# Antibody mutants against a DUF3775 protein

The target is a DUF3775 domain-containing protein from Hyphomicrobiales.

Target sequence: MLTLDPGKVCRIVARARALDTGRPENFPEDRARRELLEIIRTLNEREQVELVALCWVGRRTYAPEEWEEALSEARAAHSERTAEYLAGLPLLADCLEGGLARFGQGCSGFEDGNL

Starting antibody Fv, numbered sequentially along each chain: VH: EVQLQESGPSLVKPSQTLSLTCSVTGDLLRVYFVSWIRKFPGNKLEYMGYILDESMTGYHPSLKSRISITRDTSKNQHYLQLSSVTTEDTATYYCANMSLSYWGEGTLVTVSA VL: DIVLTQSPATLSVTPGDSVSLSCRASQSIDKKLHWYQQKSHESPRLLIKYASKLVSGIPSRFSGSGSGTDFTLSINSVETEDFGMYFCQQSYTGHKTFGGGTKLEIK

The predicted pose of the binder on its target:
Amino acid sequence: MLTLDPGKVCRIVARARALDTGRPENFPEDRARRELLEIIRTLNEREQVELVALCWVGRRTYAPEEWEEALSEARAAHSERTAEYLAGLPLLADCLEGGLARFGQGCSGFEDGNL
Amino acid sequence: EVQLQESGPSLVKPSQTLSLTCSVTGDLLRVYFVSWIRKFPGNKLEYMGYILDESMTGYHPSLKSRISITRDTSKNQHYLQLSSVTTEDTATYYCANMSLSYWGEGTLVTVSA
Amino acid sequence: DIVLTQSPATLSVTPGDSVSLSCRASQSIDKKLHWYQQKSHESPRLLIKYASKLVSGIPSRFSGSGSGTDFTLSINSVETEDFGMYFCQQSYTGHKTFGGGTKLEIK
């Protein structure tokens, strides 16, 4: 089923959520997004593909029982632009957290000791 | 329930641009990503391409120079444009979700002088 | 491109017969092969996904098998509503392709 380390997912959620809620009014428009993009690019192909599929489950385009279908379509669409796609998703943090929740997981324990 | 419906002109002249709209109703989250497929006379199906968002599309290699797939999420509509059409582009055009499990009714487009 | 070759092109049968339709891929596509039915003036209808998984609402007389390059759609005891075109489709790559189709017609 989901094989991506929940800790890696939750670190991305925390970074994406900070961008959504704490972003300066006019500055810096692209720097925060580029930093998120760089973090996602540290993931290997399998991990990026799983992250995309997790987002699609979180946004309810696929049900949790359709995980293998979501994963197959994400893998088939994967390219060097996958990280850009993820970094540009509106509400990426909500999608990822929602996806984790549909697999019985969450990020509350991740914040301990790292903030 | 998901519903997809294609719309656009049924007759297009050679060298013009074919433009079609796919309207999605019902469970919009299930069909957030749209693909376009066409069926030629003689029952040959061709996958034309898809859109995930404005930065991530995939096109059939033979169509790449002539095709554009776009969307307007505020209207729940997706668009197909195919430029420089010839009579060989005469086909029934379908929109579908990415995994091709939900299909529109299809619209016949004839390319003729 | 992954080429899918369907055979036979036409299959003439009497209702009650059992039939098998073949789809061969030009390279291994694992189990990422799907079967569709298309009747006149209708859109394609997904019957089988991932070689052998029957879609909800499809009659149990339909079944699929195969992996790699050779795939089969079987219809046990053909009914009059089953006549029409059958297509295979691969999703192994993002550039999805279809087979040329098999026409199932009344003898």

All structures here are computed, and the effect of each change is inferred from those models rather than measured.

## Heavy Met56Asp

What is heavy Met56Asp likely to do to binding?

Prediction: Likely diminish it greatly. In CDR-H2, the methionine lies against target Ala77, Thr82 and Tyr85; with aspartate, no reliable complex emerges. A short, charged side chain probably suits this largely nonpolar patch poorly. The starting design remains the incumbent.

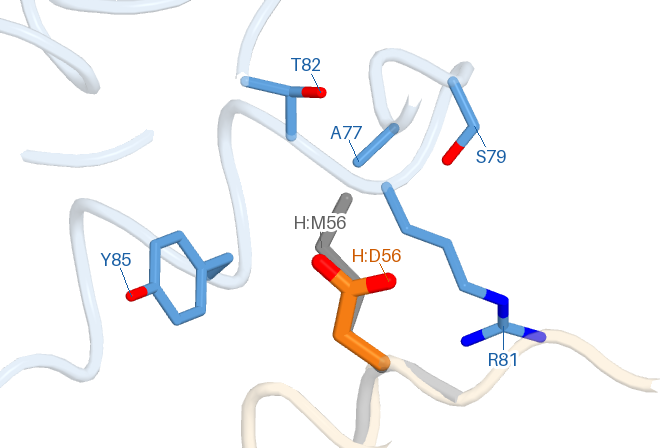
Heavy Met56Asp overlaid on the earlier pose near target Ala77, Thr82 and Tyr85, with the old side chain gray, the new one orange and target residues blue. Only one of the repeated predictions is pictured each time, with dashes for its possible hydrogen bonds; the discussion ignores those that don't recur across predictions.

## Heavy Arg30Lys, Ser55Arg and Ser99Leu

Do heavy Arg30Lys, Ser55Arg and Ser99Leu together compromise recognition of the target?

Prediction: Yes, recognition is compromised. In CDR-H1, Arg30 hydrogen-bonds to the backbone of target Thr61 and forms a salt bridge with Glu66; lysine does neither. In CDR-H3, Leu99 gives up serine's hydrogen bond to target Glu69 and only packs, while heavy Met98 loses touch with target Trp56. Arg55 gains a bond to the backbone of target Glu84, apparently too little compensation. The incumbent stays.

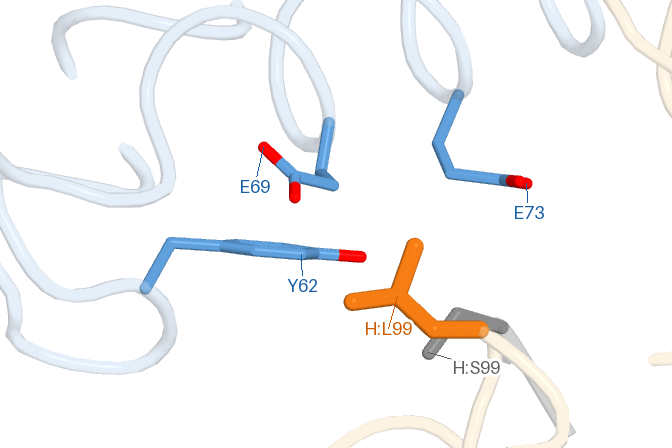
Heavy Ser99Leu with target Tyr62, Glu69 and Glu73.

## Heavy Leu29Asn

How would you characterise the impact of heavy Leu29Asn on the bound state?

Prediction: The bound state is stabilised. Both residues rest against target Arg60 and make a backbone hydrogen bond to Thr61, so the contacts do not explain the gain. A polar amide may simply suit these charged surroundings better. This mutant becomes the incumbent.

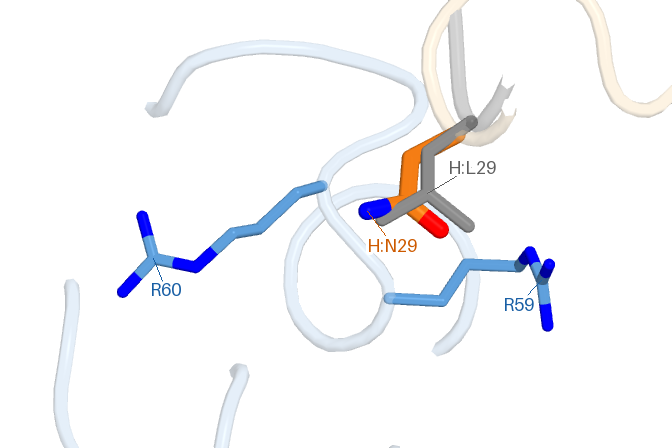
Heavy Leu29Asn with target Arg59 and Arg60.

## Heavy Asn29Asp and Leu52Asp, light Tyr50Arg

What would you expect heavy Asn29Asp and Leu52Asp with light Tyr50Arg to do to binding strength, if anything?

Prediction: Probably weaken it severely. The model finds no convincing pose. In the incumbent, Asn29 touches target Arg60, Leu52 nestles against Trp56 and Tyr85, and light Tyr50 leans on Glu69. Burying aspartate against aromatic rings could be costly, but no change is tested alone here. None is kept.

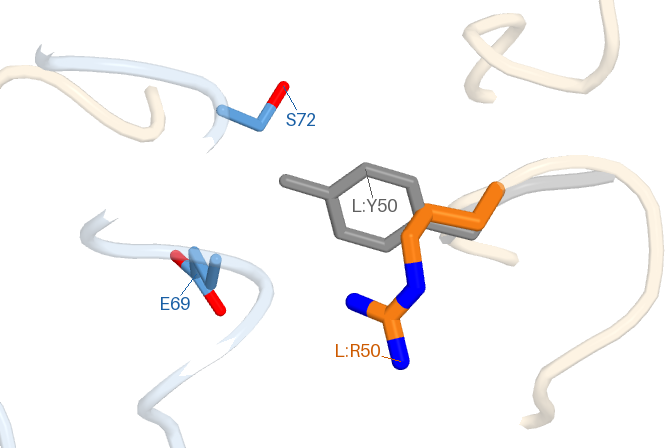
Light Tyr50Arg overlaid on the earlier pose near target Glu69 and Ser72.

## Heavy Arg30Ser and Tyr32Arg

Is the mutant with heavy Arg30Ser and Tyr32Arg a stronger binder, a weaker binder or no different?

Prediction: A much weaker binder. Its placement on the target is uncertain. Serine is too short to replace arginine's links to target Thr61 and Glu66, and the second change removes the ring lying against target Arg59. This mutant cannot separate the two effects, and the incumbent stands.

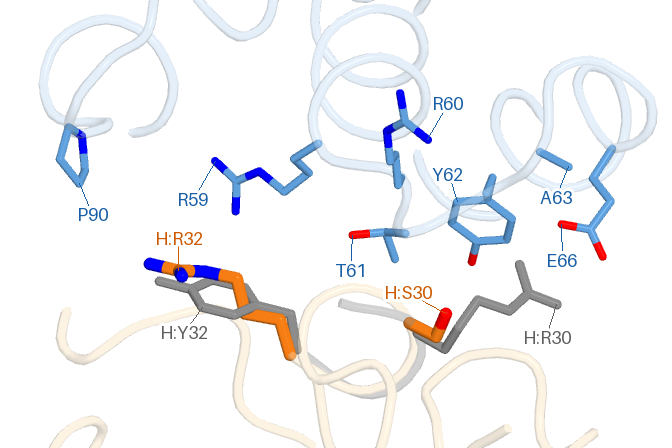
Heavy Arg30Ser and Tyr32Arg with target Arg59, Thr61 and Glu66.

## Heavy Arg30Ser and Met98Tyr, light Ser91Lys

Does combining heavy Arg30Ser and Met98Tyr with light Ser91Lys enhance binding?

Prediction: No, it sharply reduces binding. Again, a mutant lacking Arg30 has no dependable pose. Tyrosine also brings a ring and hydroxyl where Met98 meets target Trp56 and Glu73, and lysine adds length and charge where Ser91 only grazes target Ser72, Glu73 and Ala76. Any of these could contribute, and all are dropped.

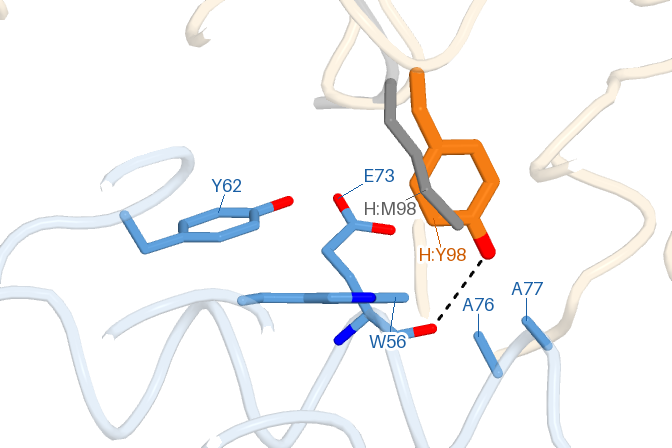
Heavy Met98Tyr with target Trp56, Glu73 and Ala77.

## Heavy Met56Ala and Ser99Tyr, light Lys32Arg

What are heavy Met56Ala and Ser99Tyr with light Lys32Arg likely to do to binding?

Prediction: Likely diminish it greatly. Ala56 hardly reaches target Tyr85, and Tyr99 presses against Glu69 and Glu73 without serine's hydrogen bond. Light Arg32 loses lysine's bond to target Ser72 while remaining near the like-charged Arg75. The backbone bond between light Gly94 and target Ala76 also disappears. These losses plausibly add up, and the incumbent stays.

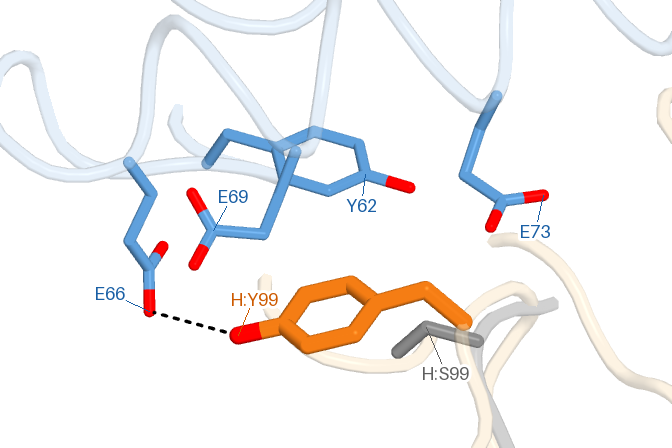
Heavy Ser99Tyr with target Tyr62, Glu69 and Glu73.

## Heavy Tyr50Trp and Ser55Ala

Do heavy Tyr50Trp and Ser55Ala compromise recognition?

Prediction: No, recognition is essentially unaffected. Tryptophan covers target Ala77 as tyrosine does. Position 55 bonds to target Arg81 through its own backbone, so the serine hydroxyl appears dispensable. With no clear gain, neither change is kept.

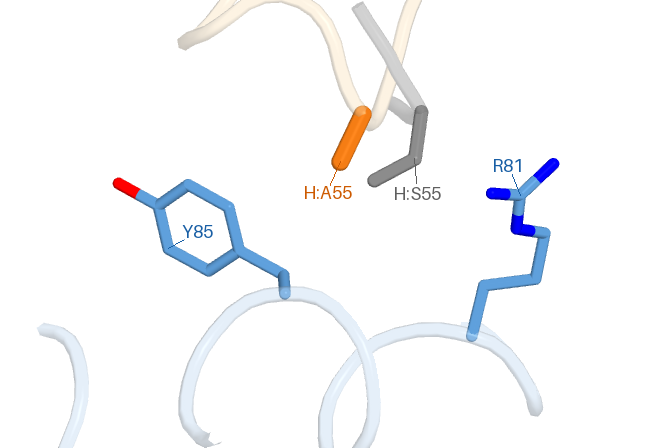
Heavy Ser55Ala with target Arg81 and Tyr85.

## Heavy Leu52Arg, light Lys49Val

How do heavy Leu52Arg and light Lys49Val affect the bound state?

Prediction: The bound state is strongly destabilised. Arginine only brushes target Trp56 and Tyr85, where leucine fits closely, and valine removes a framework salt bridge to target Glu69. The antibody shifts, breaking the contacts of heavy Tyr50, Ser55 and Met56. Either change could trigger this, and neither is carried forward.

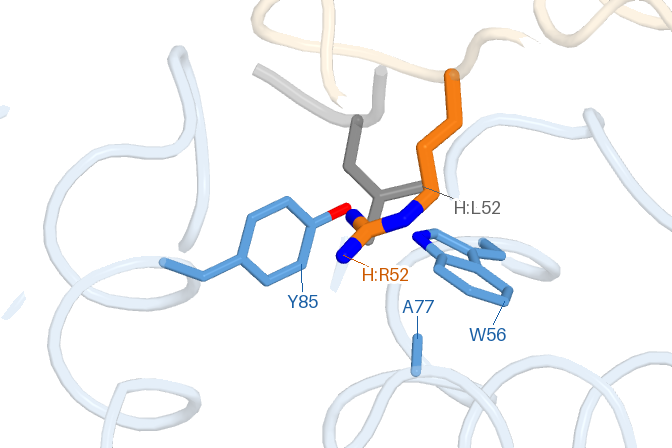
Heavy Leu52Arg with target Trp56, Ala77 and Tyr85.

## Light Thr93Ile

What would you expect light Thr93Ile to do to binding strength?

Prediction: Probably weaken it. This CDR-L3 threonine just skims target Ala76, and isoleucine makes no lasting contact. Heavy Ser99 gains packing against target Glu69, but light Gly94 loses its backbone bond to Ala76, suggesting that position 93 helps shape the loop. The incumbent stays.

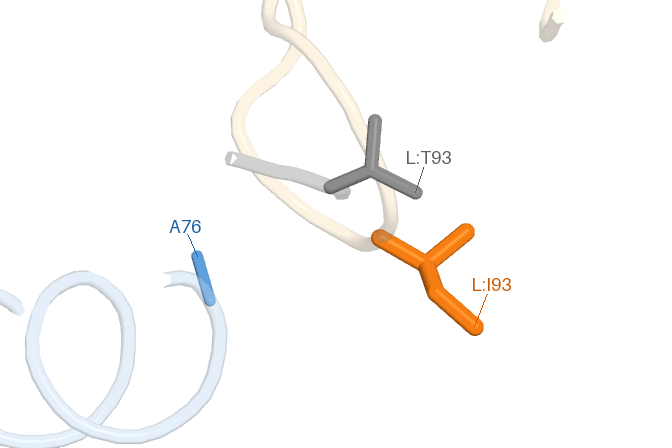
Light Thr93Ile with target Ala76.

## Light Tyr50Lys

Where does light Tyr50Lys belong: stronger binder, weaker binder or no change?

Prediction: Weaker binder. Both CDR-L2 residues lie against target Glu69, but lysine forms no salt bridge despite its opposite charge. The contacts give no clear cause, though a broad ring may fit better than a flexible chain. Tyrosine is retained.

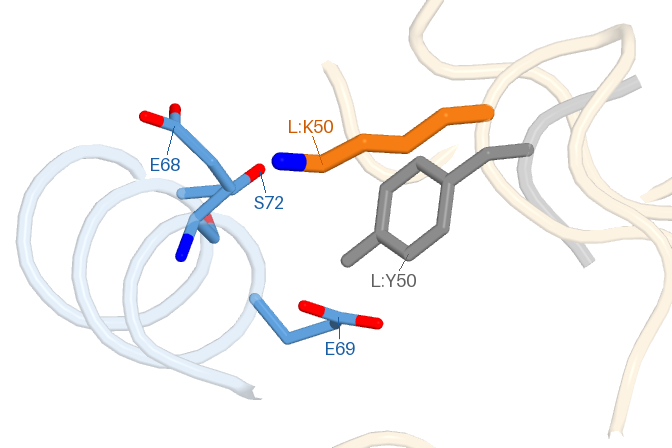
Light Tyr50Lys with target Glu68, Glu69 and Ser72.

## Heavy Tyr32Arg and Met98Phe

Does the mutant with heavy Tyr32Arg and Met98Phe enhance binding?

Prediction: Yes, it enhances binding. Phe98 keeps methionine's contacts with target Trp56 and Glu73 and also reaches Ala77. Where tyrosine only packs, Arg32 adds hydrogen bonds to target Thr61 and the backbone of Arg59, despite the like charges. Heavy Asp53 gains a salt bridge to target Arg59 and a hydrogen bond to Tyr85.

The credit cannot be divided, but tolerance of Arg32 here points to Arg30Ser as the likelier problem in their earlier pairing. Both changes enter the incumbent.

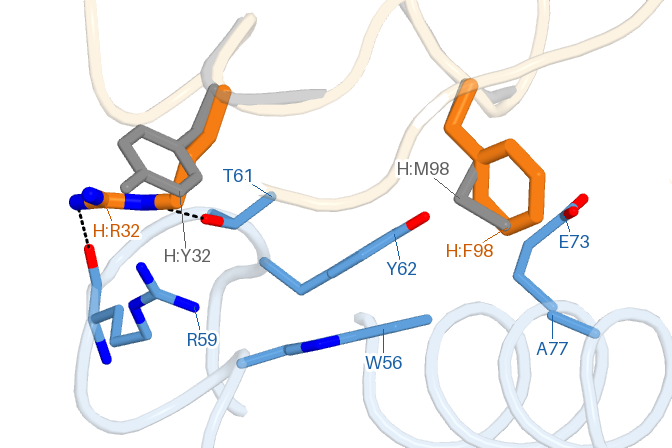
Heavy Met98Phe and Tyr32Arg with target Trp56, Arg59, Thr61, Glu73 and Ala77.

## Heavy Arg30Asp and Ser99Tyr

What are heavy Arg30Asp and Ser99Tyr likely to do to binding?

Prediction: Likely diminish it greatly. No trustworthy complex is found. Aspartate would face target Glu66 with a repelling charge in place of arginine's salt bridge, and tyrosine would crowd the spot where serine bonds to target Glu69. The incumbent is unchanged.

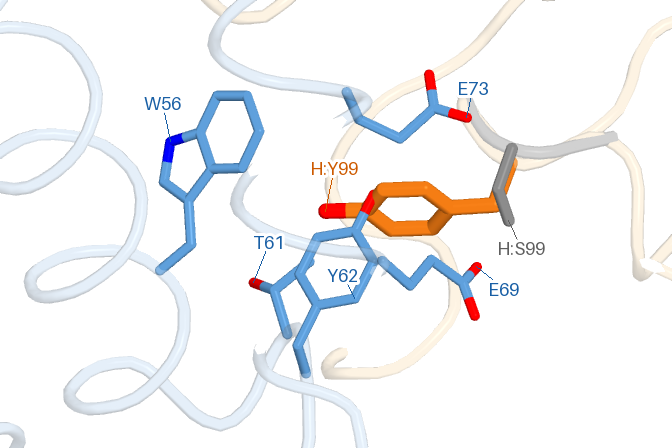
Heavy Ser99Tyr overlaid on the earlier pose near target Tyr62, Glu69 and Glu73.

## Heavy Asp53Gly

Does heavy Asp53Gly compromise recognition?

Prediction: Yes, recognition is compromised. Glycine forfeits the salt bridge to target Arg59 and the hydrogen bond to Tyr85, which it now scarcely touches. Heavy Arg32 loses both its hydrogen bonds too, so aspartate may be supporting it by offsetting the nearby positive charges. Glycine is not adopted.

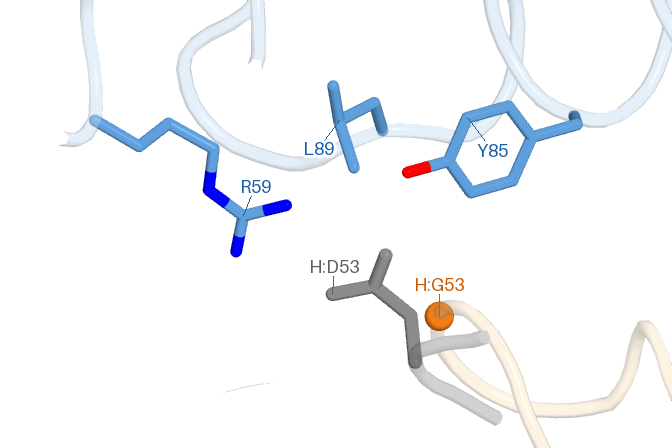
Heavy Asp53Gly with target Arg59, Tyr85 and Leu89.

## Heavy Arg32Tyr, Phe33Leu and Asp53Ser

How would you characterise the impact of heavy Arg32Tyr, Phe33Leu and Asp53Ser on the bound state?

Prediction: The bound state is stabilised. The restored Tyr32 lies against target Arg59, without arginine's hydrogen bonds or charge repulsion. Ser53 gives up aspartate's polar links but still packs against target Tyr85, and Leu33 keeps phenylalanine's contacts with Trp56 and Thr61. Heavy Met56 now reaches target Arg81, and heavy Ser99 gains a bond to target Tyr62.

Aspartate may be unnecessary once Arg32 is gone, though no single change can claim the gain. This mutant becomes the incumbent.

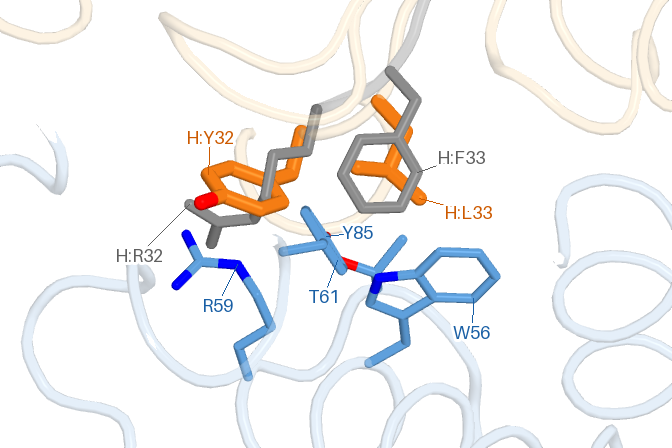
Heavy Phe33Leu and Arg32Tyr with target Trp56, Arg59, Thr61 and Tyr85.

## Heavy Asn29Asp

What, if anything, would you expect heavy Asn29Asp to do to binding strength?

Prediction: Probably nothing. Aspartate keeps the contacts with target Arg60 and Thr61 and adds a salt bridge to Arg59, whose benefit may be cancelled by the cost of shedding water. This suggests that heavy Leu52Asp or light Tyr50Arg drove the earlier triple mutant's loss. Asparagine stays.

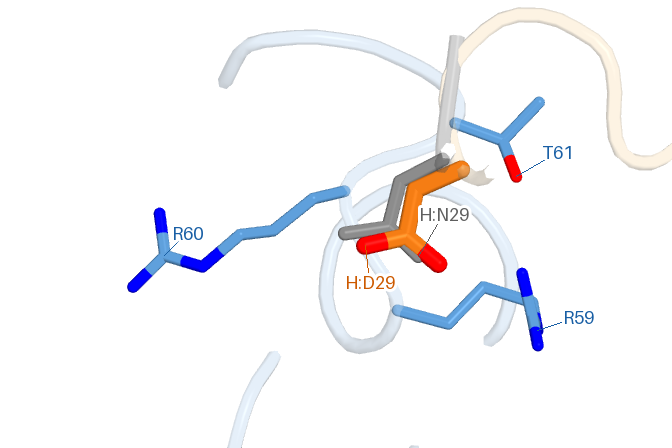
Heavy Asn29Asp with target Arg59, Arg60 and Thr61.

## Heavy Ser99Thr

Is heavy Ser99Thr a stronger binder, a weaker binder or no different?

Prediction: A weaker binder. Serine hydrogen-bonds to target Tyr62 and Glu69, whereas threonine merely packs against them and Glu73. Its extra methyl group probably turns the hydroxyl out of position. The incumbent keeps serine.

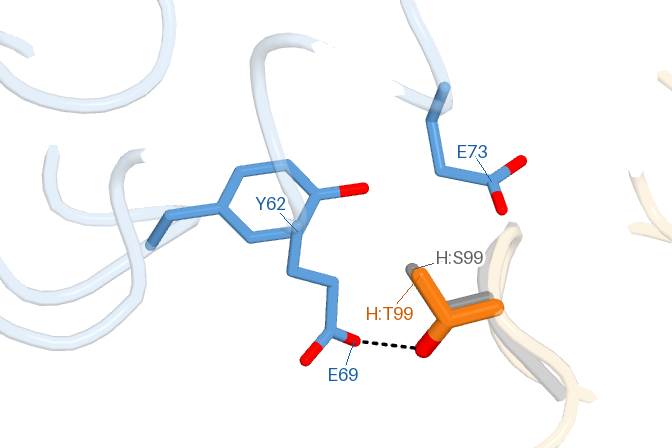
Heavy Ser99Thr with target Tyr62, Glu69 and Glu73.

## The final design

The best design carries heavy Leu29Asn, Phe33Leu, Asp53Ser and Met98Phe. It is predicted to bind far better than the starting antibody, with a confidently modelled interface.

Final sequence: VH: EVQLQESGPSLVKPSQTLSLTCSVTGDLNRVYLVSWIRKFPGNKLEYMGYILSESMTGYHPSLKSRISITRDTSKNQHYLQLSSVTTEDTATYYCANFSLSYWGEGTLVTVSA VL: DIVLTQSPATLSVTPGDSVSLSCRASQSIDKKLHWYQQKSHESPRLLIKYASKLVSGIPSRFSGSGSGTDFTLSINSVETEDFGMYFCQQSYTGHKTFGGGTKLEIK

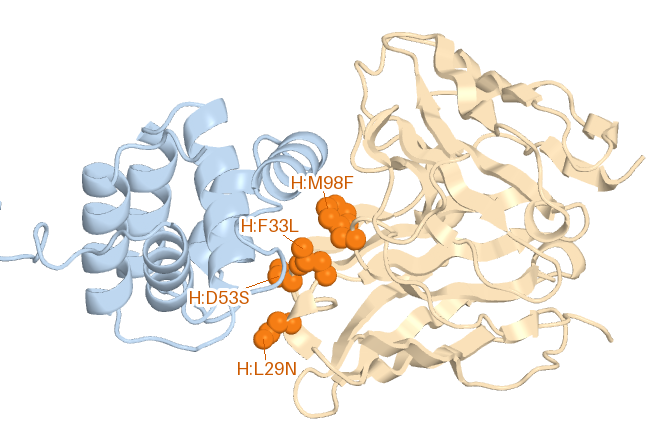
The final complex, with the target pale blue, the antibody pale orange and side chains that differ from the start as orange spheres.

## What does this target want from a binder?

The predictions favor hydrophobic side chains around target Trp56, Ala77 and Tyr85, supplied by heavy Leu33, Leu52, Met56 and Phe98. Near target Arg59 and Arg60, they favor a polar residue at heavy 29, with tyrosine at heavy 32 accompanied by serine at 53.

The target's glutamates appear to need precisely placed partners: heavy Arg30 for Glu66, heavy Ser99 and light Lys49 for Glu69, and light Lys96 for Glu73, although that last position is untested. Light Tyr50 is preferred beside target Glu69, and light Thr93 seems to preserve the backbone bond from light Gly94 to target Ala76.

The predictions argue against charge at heavy 52 or 56, replacing heavy Arg30, and anything larger than serine at heavy 99, though much of this evidence comes from combined changes. An added salt bridge does not by itself ensure stronger predicted binding.